# Redesigning an antibody against a BLUF domain protein

The target was a BLUF domain-containing protein from Hyphomicrobiales, a member of a family known for sensing blue light with a flavin. The site lay along a β-strand, with a helix on one side and a short helical stretch near the end of the chain on the other.

Target sequence: MDLIGLTYVSIRRHKPETDPLEELRRIHQQSVRNNPDLGVTGVLLCTKNHYIQFIEGKEQTTLDLFDKIQKDKAHYNVKLRRSSTLDERQFPDWSMNVVYIQSINQALYGYEDPTSDLNPYHLTSDVLFGLLSAGTKQTLCSQLRVA

Starting antibody Fv: VH: DVQLQESGPSLVKPSQTLSLTCSVTGDIKDVFEMSWIRKFPGNRLEYMGYVLGPKHKDYNPSLKSRISITRDTSKNQYYLDLNSVTTEDTATYYCANDEFDYWGQGTLVTVSA VL: DIVLTQSPATLSVTPGNSVSLSCRASQSVIMFLHWYQQKSHESPRLLIKFLDARASGIPSRFSGSGSGTDFTLSINSVETEDFGMYFCQQDLDNPLTFGGGTKLEIK

In silico complex, binder last:
Amino acid sequence: MDLIGLTYVSIRRHKPETDPLEELRRIHQQSVRNNPDLGVTGVLLCTKNHYIQFIEGKEQTTLDLFDKIQKDKAHYNVKLRRSSTLDERQFPDWSMNVVYIQSINQALYGYEDPTSDLNPYHLTSDVLFGLLSAGTKQTLCSQLRVA
Amino acid sequence: DVQLQESGPSLVKPSQTLSLTCSVTGDIKDVFEMSWIRKFPGNRLEYMGYVLGPKHKDYNPSLKSRISITRDTSKNQYYLDLNSVTTEDTATYYCANDEFDYWGQGTLVTVSA
Amino acid sequence: DIVLTQSPATLSVTPGNSVSLSCRASQSVIMFLHWYQQKSHESPRLLIKFLDARASGIPSRFSGSGSGTDFTLSINSVETEDFGMYFCQQDLDNPLTFGGGTKLEIK
């Protein structure tokens, strides 16, 4: 069984001409269209300045998708934080759950630190996965608002 | 917990191929990507490259013409082949995971006539 | 390639005193700078990742700081077990590169 999981963190590329929420909507629509055919499931969590994503599926398909993700101009400095083999899917019901949060502290602990927020690069792989799991309790539509 | 261990010959003659194995034990599912790093006499570290899958690998450009990194998931082993070695390839060779928080113990390879 | 220059090459210190080790990058690496310790006959050990985050199990006497191109590893109250080599490493750009190292030795 060639089921693998990949977790990465990246820095969002903020383009002046592009509405950030419109970009997330595009990513969600693209994932709903494409990921069922690929057999890939996962969670994309978007913060103000970062993407955190877990993808899972058959080895070749998942690695090929990760290559495309690394080349996507919506972000840069993509760092693979964990790669593993899996006995079973962790998010089998989601072709790609796309979630926006304003605060990692709020998502993990239920409050915000008004002076600063956690840096995803400083989080452990286990905490990153916990953050992704917490995100799956909310849908993209419930967290996204058109400004 | 994951354990990484390098194995292979400690002496290789110039112009031959250096072949090393990295074996993974413990929580083997927690390791998929593997990198090779070497340390020269004089304490200089050099990143050699990584393998994530058969078509998903990248090498240090300085080595690209003579290096191959591969894996065998059925054996939980990763391999380094370095062709056409010279005495300047004498180094301690390490394997390490994707975040470099697990390292093998290292194996010294001497290239000498 | 991004060149990392560590200074000094050797630093002699009496246990109990504090030291700072310097790493300078040939171009900005933002926060993608990591620190490793390597004692004689041992493998490198990750100390600090992403500029200033201590790796698991690393004592609080180790701290990282800096910005962009200039980075510092600080060791408060050096202990005898801290002597050895220290390396910085960047992973902003390929190939990943290491600094030349600083040897920390007993004065």

The effects on binding described here, like the structures behind them, came from computation and were not measured. H: and L: mark the antibody's heavy and light chains, and residues without a prefix belong to the target. Numbering runs sequentially along each chain and follows no antibody scheme.

In the starting model, CDR-H1 and CDR-H3 lay along the strand running from K79 to T85, while CDR-H2 faced the helix carrying E59, L63 and D64. The light chain covered N77, K79, Y121 and H122. Each step was made from the reference, meaning the best design so far, and compared with it.

Step 1. The change H:D98->L replaced a CDR-H3 aspartate that hydrogen-bonded to the side chain and backbone of S83. The design ranked better and became the reference. Leucine gave up those bonds and packed against L80, R81 and R82, while H:E33 switched from a backbone hydrogen bond with S83 to one through its side chain. Arginines have long, partly nonpolar stems, so this stretch probably suited leucine better than its charges suggested.

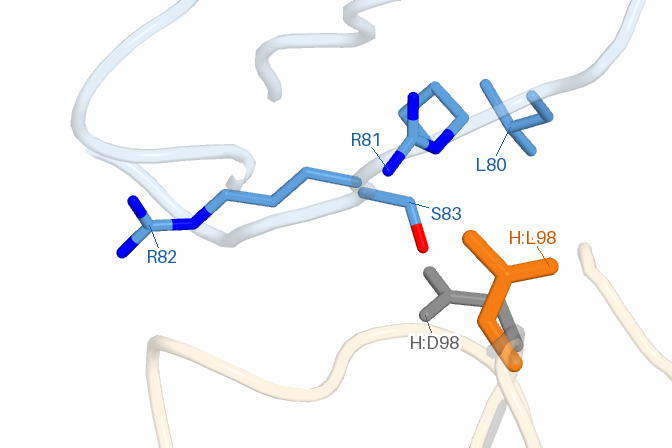
H:D98->L beside L80, R81, R82 and S83, with the old side chain gray, the new one orange and target residues blue. Only one of the repeated predictions is pictured each time, with dashes for its possible hydrogen bonds; the discussion ignores those that don't recur across predictions.

Step 2. H:F32->S and H:K55->L came together. The CDR-H1 phenylalanine had rested against I4, E59, S83 and S84 and paired its backbone with S83, whereas the CDR-H2 lysine only grazed Q60. By the model, this variant was far less likely to bind. It could not be placed reliably on the target. Losing a large nonpolar side chain seemed the likelier cause, though neither change was tested alone.

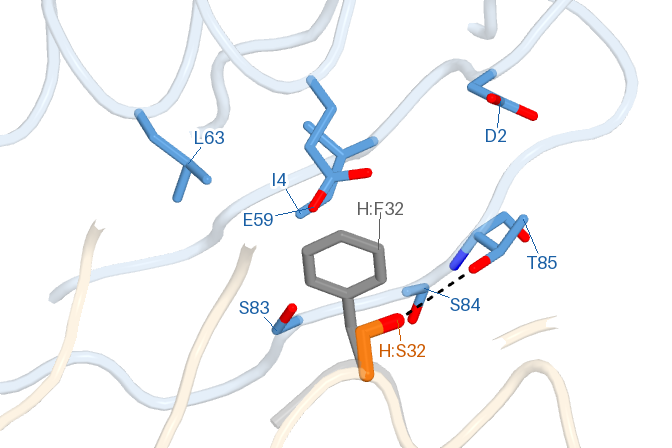
H:F32->S among I4, E59, L63, S83, S84 and T85.

Step 3. H:L98->F, L:F50->W and L:L92->Y enlarged three side chains. H:L98 had covered L80 through R82, L:F50 had packed against Y121 with a backbone hydrogen bond to H122, and L:L92 had brushed N77 and K79. The combination ranked worse. Tryptophan added packing on H122 and tyrosine engaged N77, but H:F98 kept only L80. The poorer fit along the strand may have outweighed the light chain's gains.

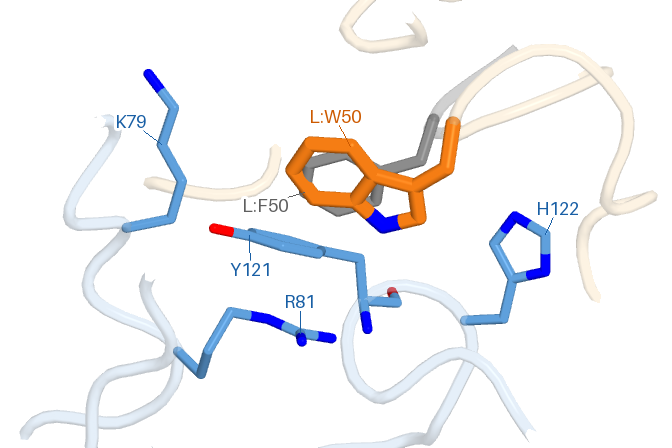
L:F50->W near K79, R81, Y121 and H122.

Step 4. H:K29->S was paired with H:H56->L. The CDR-H1 lysine had packed against T85, bonded to its backbone and formed a salt bridge with D87. The CDR-H2 histidine had lain on the helix, hydrogen-bonding to D64, D67 and the L63 backbone. This pair ranked far worse. Serine kept only the backbone bond, and leucine touched L63 and D67 without hydrogen bonds. A nonpolar group beside these acidic residues was plausibly costly, but its share of the loss was not isolated.

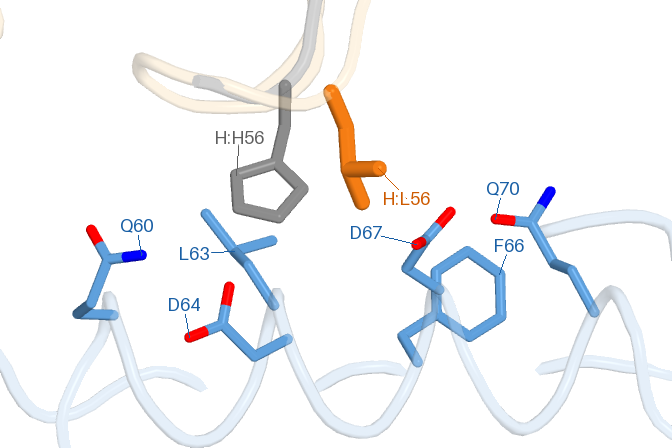
H:H56->L against the helix bearing L63, D64 and D67.

Step 5. H:E33->H replaced a CDR-H1 glutamate bonded to S83, and L:L92->A shortened the CDR-L3 leucine at the fringe of N77 and K79. The result was more likely to bind, by the model, and both changes entered the reference. Neither new residue made much contact, although H:F32 gained packing on L63 and L:F32 on I11. Removing a charge or some bulk may have let those rings settle, but the contacts gave no clear explanation.

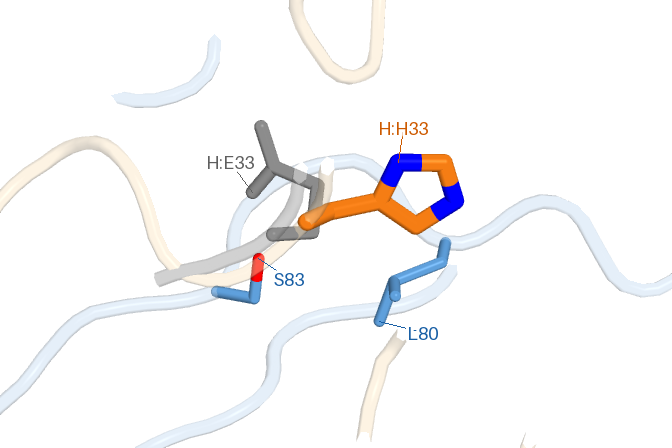
H:E33->H beside L80 and S83.

Step 6. H:H33->Y and H:G53->P altered two lightly engaged residues, the histidine near L80 and S83 and the CDR-H2 glycine near E59 and L63. The design ranked far worse, and no dependable arrangement of the complex emerged. Proline cannot adopt many of the backbone shapes open to glycine, so a distorted loop was one possible cause.

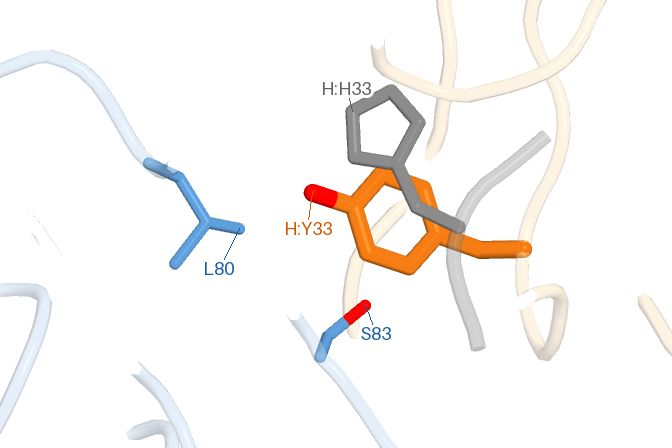
H:H33->Y with L80 and S83.

Step 7. H:K29->F and H:D30->Q neutralized neighboring CDR-H1 residues that formed salt bridges with D87 and R82, respectively. Binding became less likely, by the model. Phenylalanine preserved the backbone bond to T85, while glutamine only skimmed R82 and S83. Both salt bridges disappeared, which probably contributed, although they need not have mattered equally.

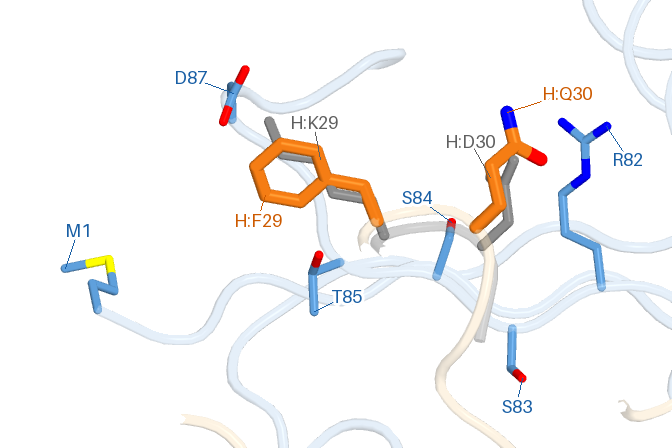
H:K29->F and H:D30->Q near R82, S83, T85 and D87.

Step 8. H:K29->R, made alone, exchanged the lysine that engaged T85 and D87 for another positive residue. The ranking stayed about the same, and the reference was kept. The backbone bond to T85 survived, but the D87 salt bridge and the contact of H:F32 with L63 did not. That salt bridge therefore looked dispensable, which hinted that the loss in step 7 came from H:D30->Q or from the phenylalanine itself.

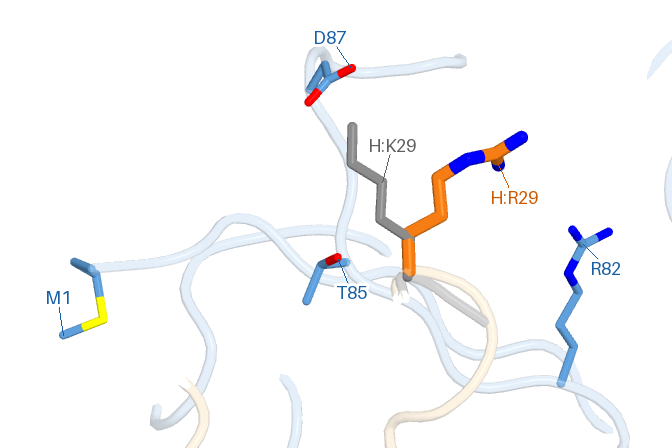
H:K29->R near R82, T85 and D87.

Step 9. This step combined H:L98->F, L:M31->I and L:D91->G. The leucine had covered L80 through R82, the CDR-L1 methionine had touched N119 and Y121, and the CDR-L3 aspartate had held K79 by a salt bridge and a backbone hydrogen bond. The model judged the variant far less likely to bind. Phenylalanine again reached only L80, isoleucine lost N119, and glycine kept just the backbone bond. A poor fit at H:98 was a recurring suspect, and glycine may also have loosened its loop.

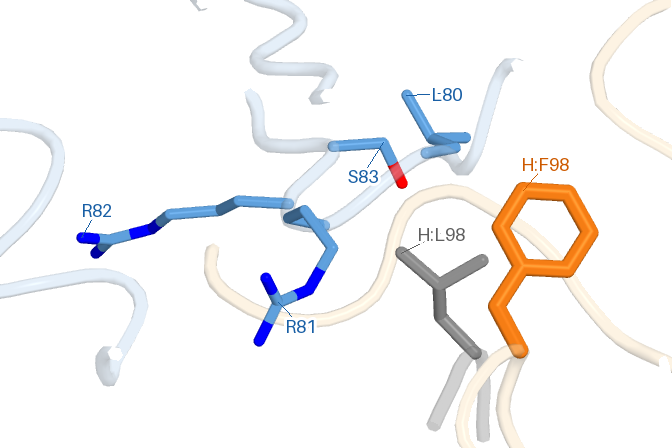
H:L98->F alongside L80, R81, R82 and S83.

Step 10. H:F32->L changed the ring nestled among I4, E59, L63 and S83 through T85. It ranked level with the reference and was not carried forward. Leucine lost E59 and L63 but still covered I4 and the strand. Set beside the serine of step 2, this suggested that the position needed nonpolar bulk more than an aromatic ring.

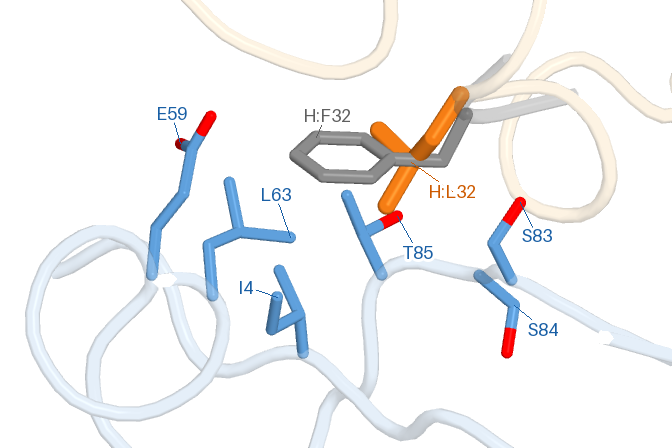
H:F32->L among I4, E59, L63 and S83 through T85.

Step 11. H:V31->A, H:L52->N and H:E99->Y touched each heavy-chain CDR. The valine had hardly met S83, the leucine had packed against L63 and L80, and the glutamate had formed a salt bridge with R81. Together they ranked far worse, leaving no trustworthy pose to inspect. Putting a polar amide between two leucines could have hurt, as could removing the partner of R81.

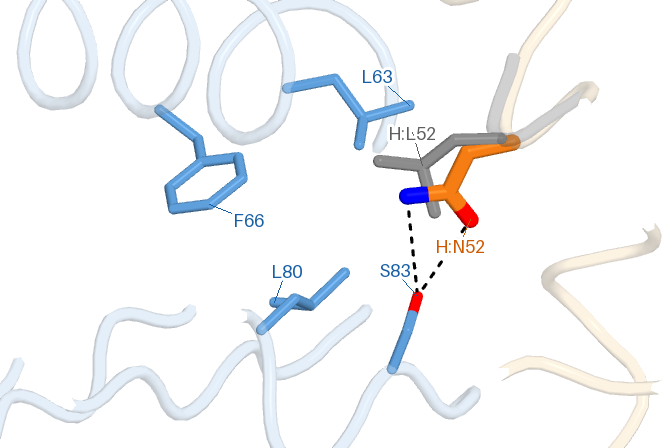
H:L52->N near L63, F66, L80 and S83.

Step 12. The single change L:F50->L removed the CDR-L2 ring that lay against Y121, at a position with a backbone hydrogen bond to H122. By the model, the design was less likely to bind. Leucine kept both interactions and even added packing on H122, so the contacts did not explain the decline. A flat ring may simply have matched the tyrosine better.

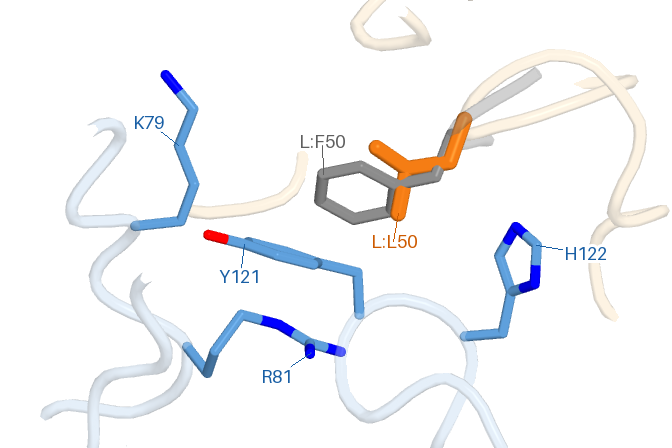
L:F50->L near K79, R81, Y121 and H122.

Step 13. H:K29->H replaced the partner of T85 and D87, while H:H33->W enlarged a residue that scarcely reached L80 and S83. The design was about as likely to bind as before, by the model, so the reference stood. Histidine kept the backbone bond and traded the salt bridge for a hydrogen bond to T85. Tryptophan packed against L80, but H:L52 lost that contact, H:F32 lost L63 and L:F32 lost I11. Gains and losses apparently balanced. The tolerance for tryptophan also pointed toward proline as the trouble in step 6.

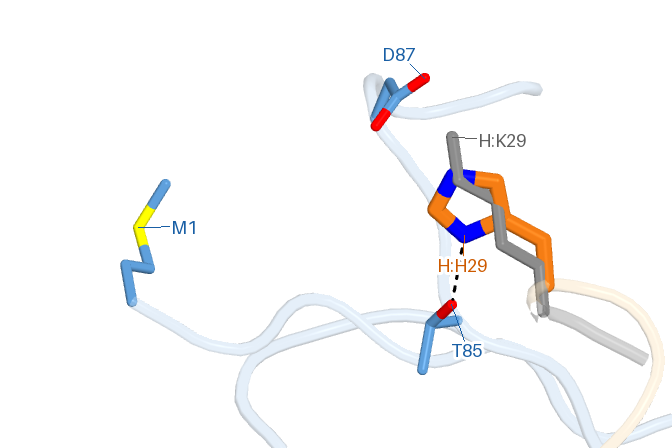
H:K29->H beside M1, T85 and D87.

Step 14. L:M31->I returned alone, replacing the methionine that touched N119 and Y121. The ranking barely moved, and methionine stayed in the reference. Isoleucine retained only Y121, so the N119 contact seemed to matter little. This change alone was unlikely to explain step 9.

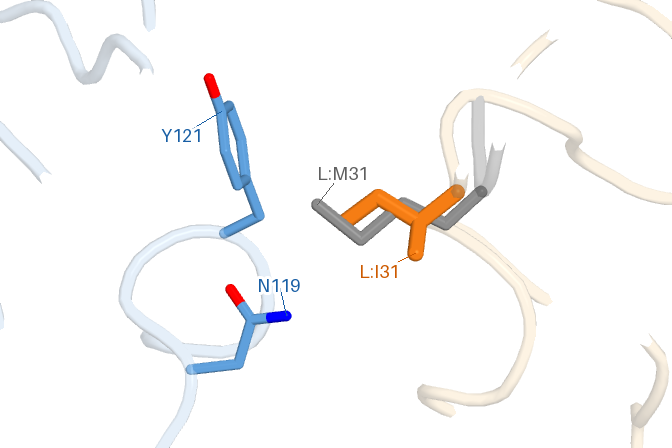
L:M31->I with N119 and Y121.

Step 15. H:F32->L was joined by H:L52->F and H:H56->R. The phenylalanine had spanned I4, the helix and the strand, the leucine had bridged L63 and L80, and the histidine had packed and hydrogen-bonded at L63 and D64. The variant ranked worse. H:L32 again lost the helix, H:F52 added L6, F66 and S83, and H:R56 formed salt bridges with D64 and D67 but left L63. Since H:F32->L had been neutral alone, the bulkier CDR-H2 residues probably carried a cost that their new contacts did not reveal.

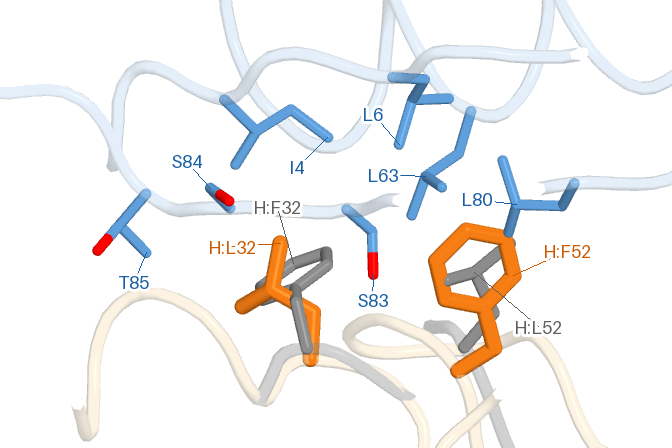
H:F32->L and H:L52->F among I4, L6, L63, L80 and S83 through T85.

Step 16. L:D91->N swapped the aspartate paired with K79 for a neutral residue of similar shape. It ranked about the same and was not adopted. The salt bridge vanished while the backbone hydrogen bond remained, suggesting that charge contributed little here.

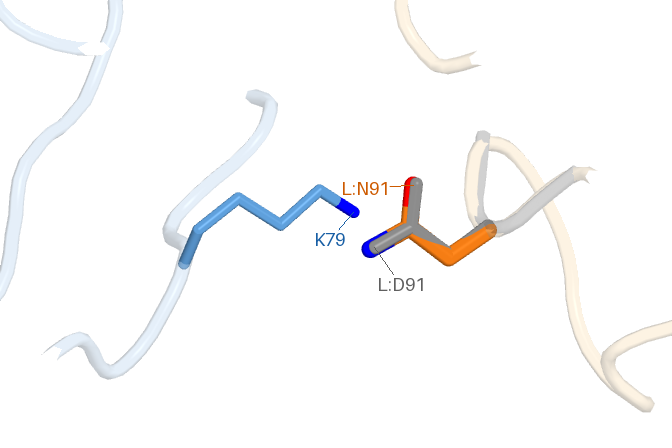
L:D91->N next to K79.

Step 17. H:P54->S and H:K55->T in CDR-H2 came with L:I30->D in CDR-L1. The old residues had made only glancing contact: proline with E59, lysine with Q60 and D64, and isoleucine with N77. The design ranked better and became the reference. Serine now hydrogen-bonded to E59, threonine to Q60 and aspartate to N77. In exchange, H:F32 lost L63, H:H56 lost its bond to D64, and the framework residue H:R71 lost its salt bridge with E59. Short polar side chains seemed to suit these polar edges, though no single change could be credited.

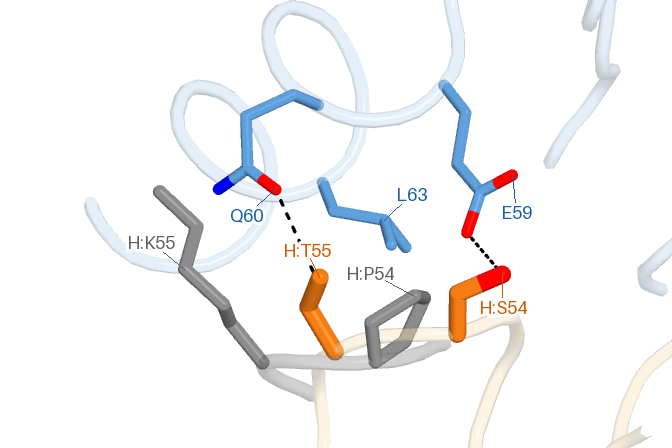
H:K55->T and H:P54->S near E59, Q60 and L63, with the old binder overlaid on the new pose.

The design from step 17 was the best overall. It carried H:E33->H, H:P54->S, H:K55->T, H:D98->L, L:I30->D and L:L92->A, ranked far better than the start, and had a confidently predicted interface.

Final antibody Fv: VH: DVQLQESGPSLVKPSQTLSLTCSVTGDIKDVFHMSWIRKFPGNRLEYMGYVLGSTHKDYNPSLKSRISITRDTSKNQYYLDLNSVTTEDTATYYCANLEFDYWGQGTLVTVSA VL: DIVLTQSPATLSVTPGNSVSLSCRASQSVDMFLHWYQQKSHESPRLLIKFLDARASGIPSRFSGSGSGTDFTLSINSVETEDFGMYFCQQDADNPLTFGGGTKLEIK

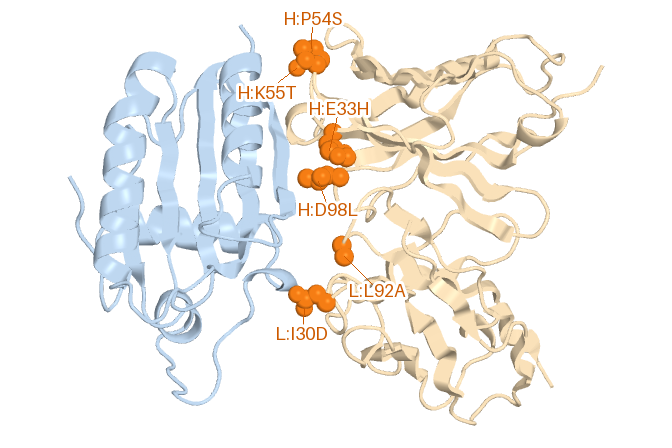
The whole final complex, with the target pale blue, the binder pale orange and side chains that differ from the start as orange spheres.

For this target, the predictions favored a nonpolar center laid along the strand from L80 to T85. That meant leucine at H:98, the only improvement isolated by a single change, and phenylalanine or leucine at H:32. On the light chain, phenylalanine at L:50 was preferred to leucine against Y121. Less directly, combined changes supported keeping leucine at H:52 between L63 and L80, histidine at H:56 against the helix, and acidic residues at H:30 and H:99 opposite R82 and R81.

At the edges, the predictions favored short hydrogen-bonding side chains at H:54, H:55 and L:30, taken as a group. H:29, L:31 and L:91 tolerated conservative replacements, and the salt bridges to D87 and K79 appeared optional. The choices to avoid, each seen only in combinations that ranked worse, were small polar residues at H:32 or H:52, phenylalanine at H:98 or H:52, leucine or arginine at H:56, and proline at H:53.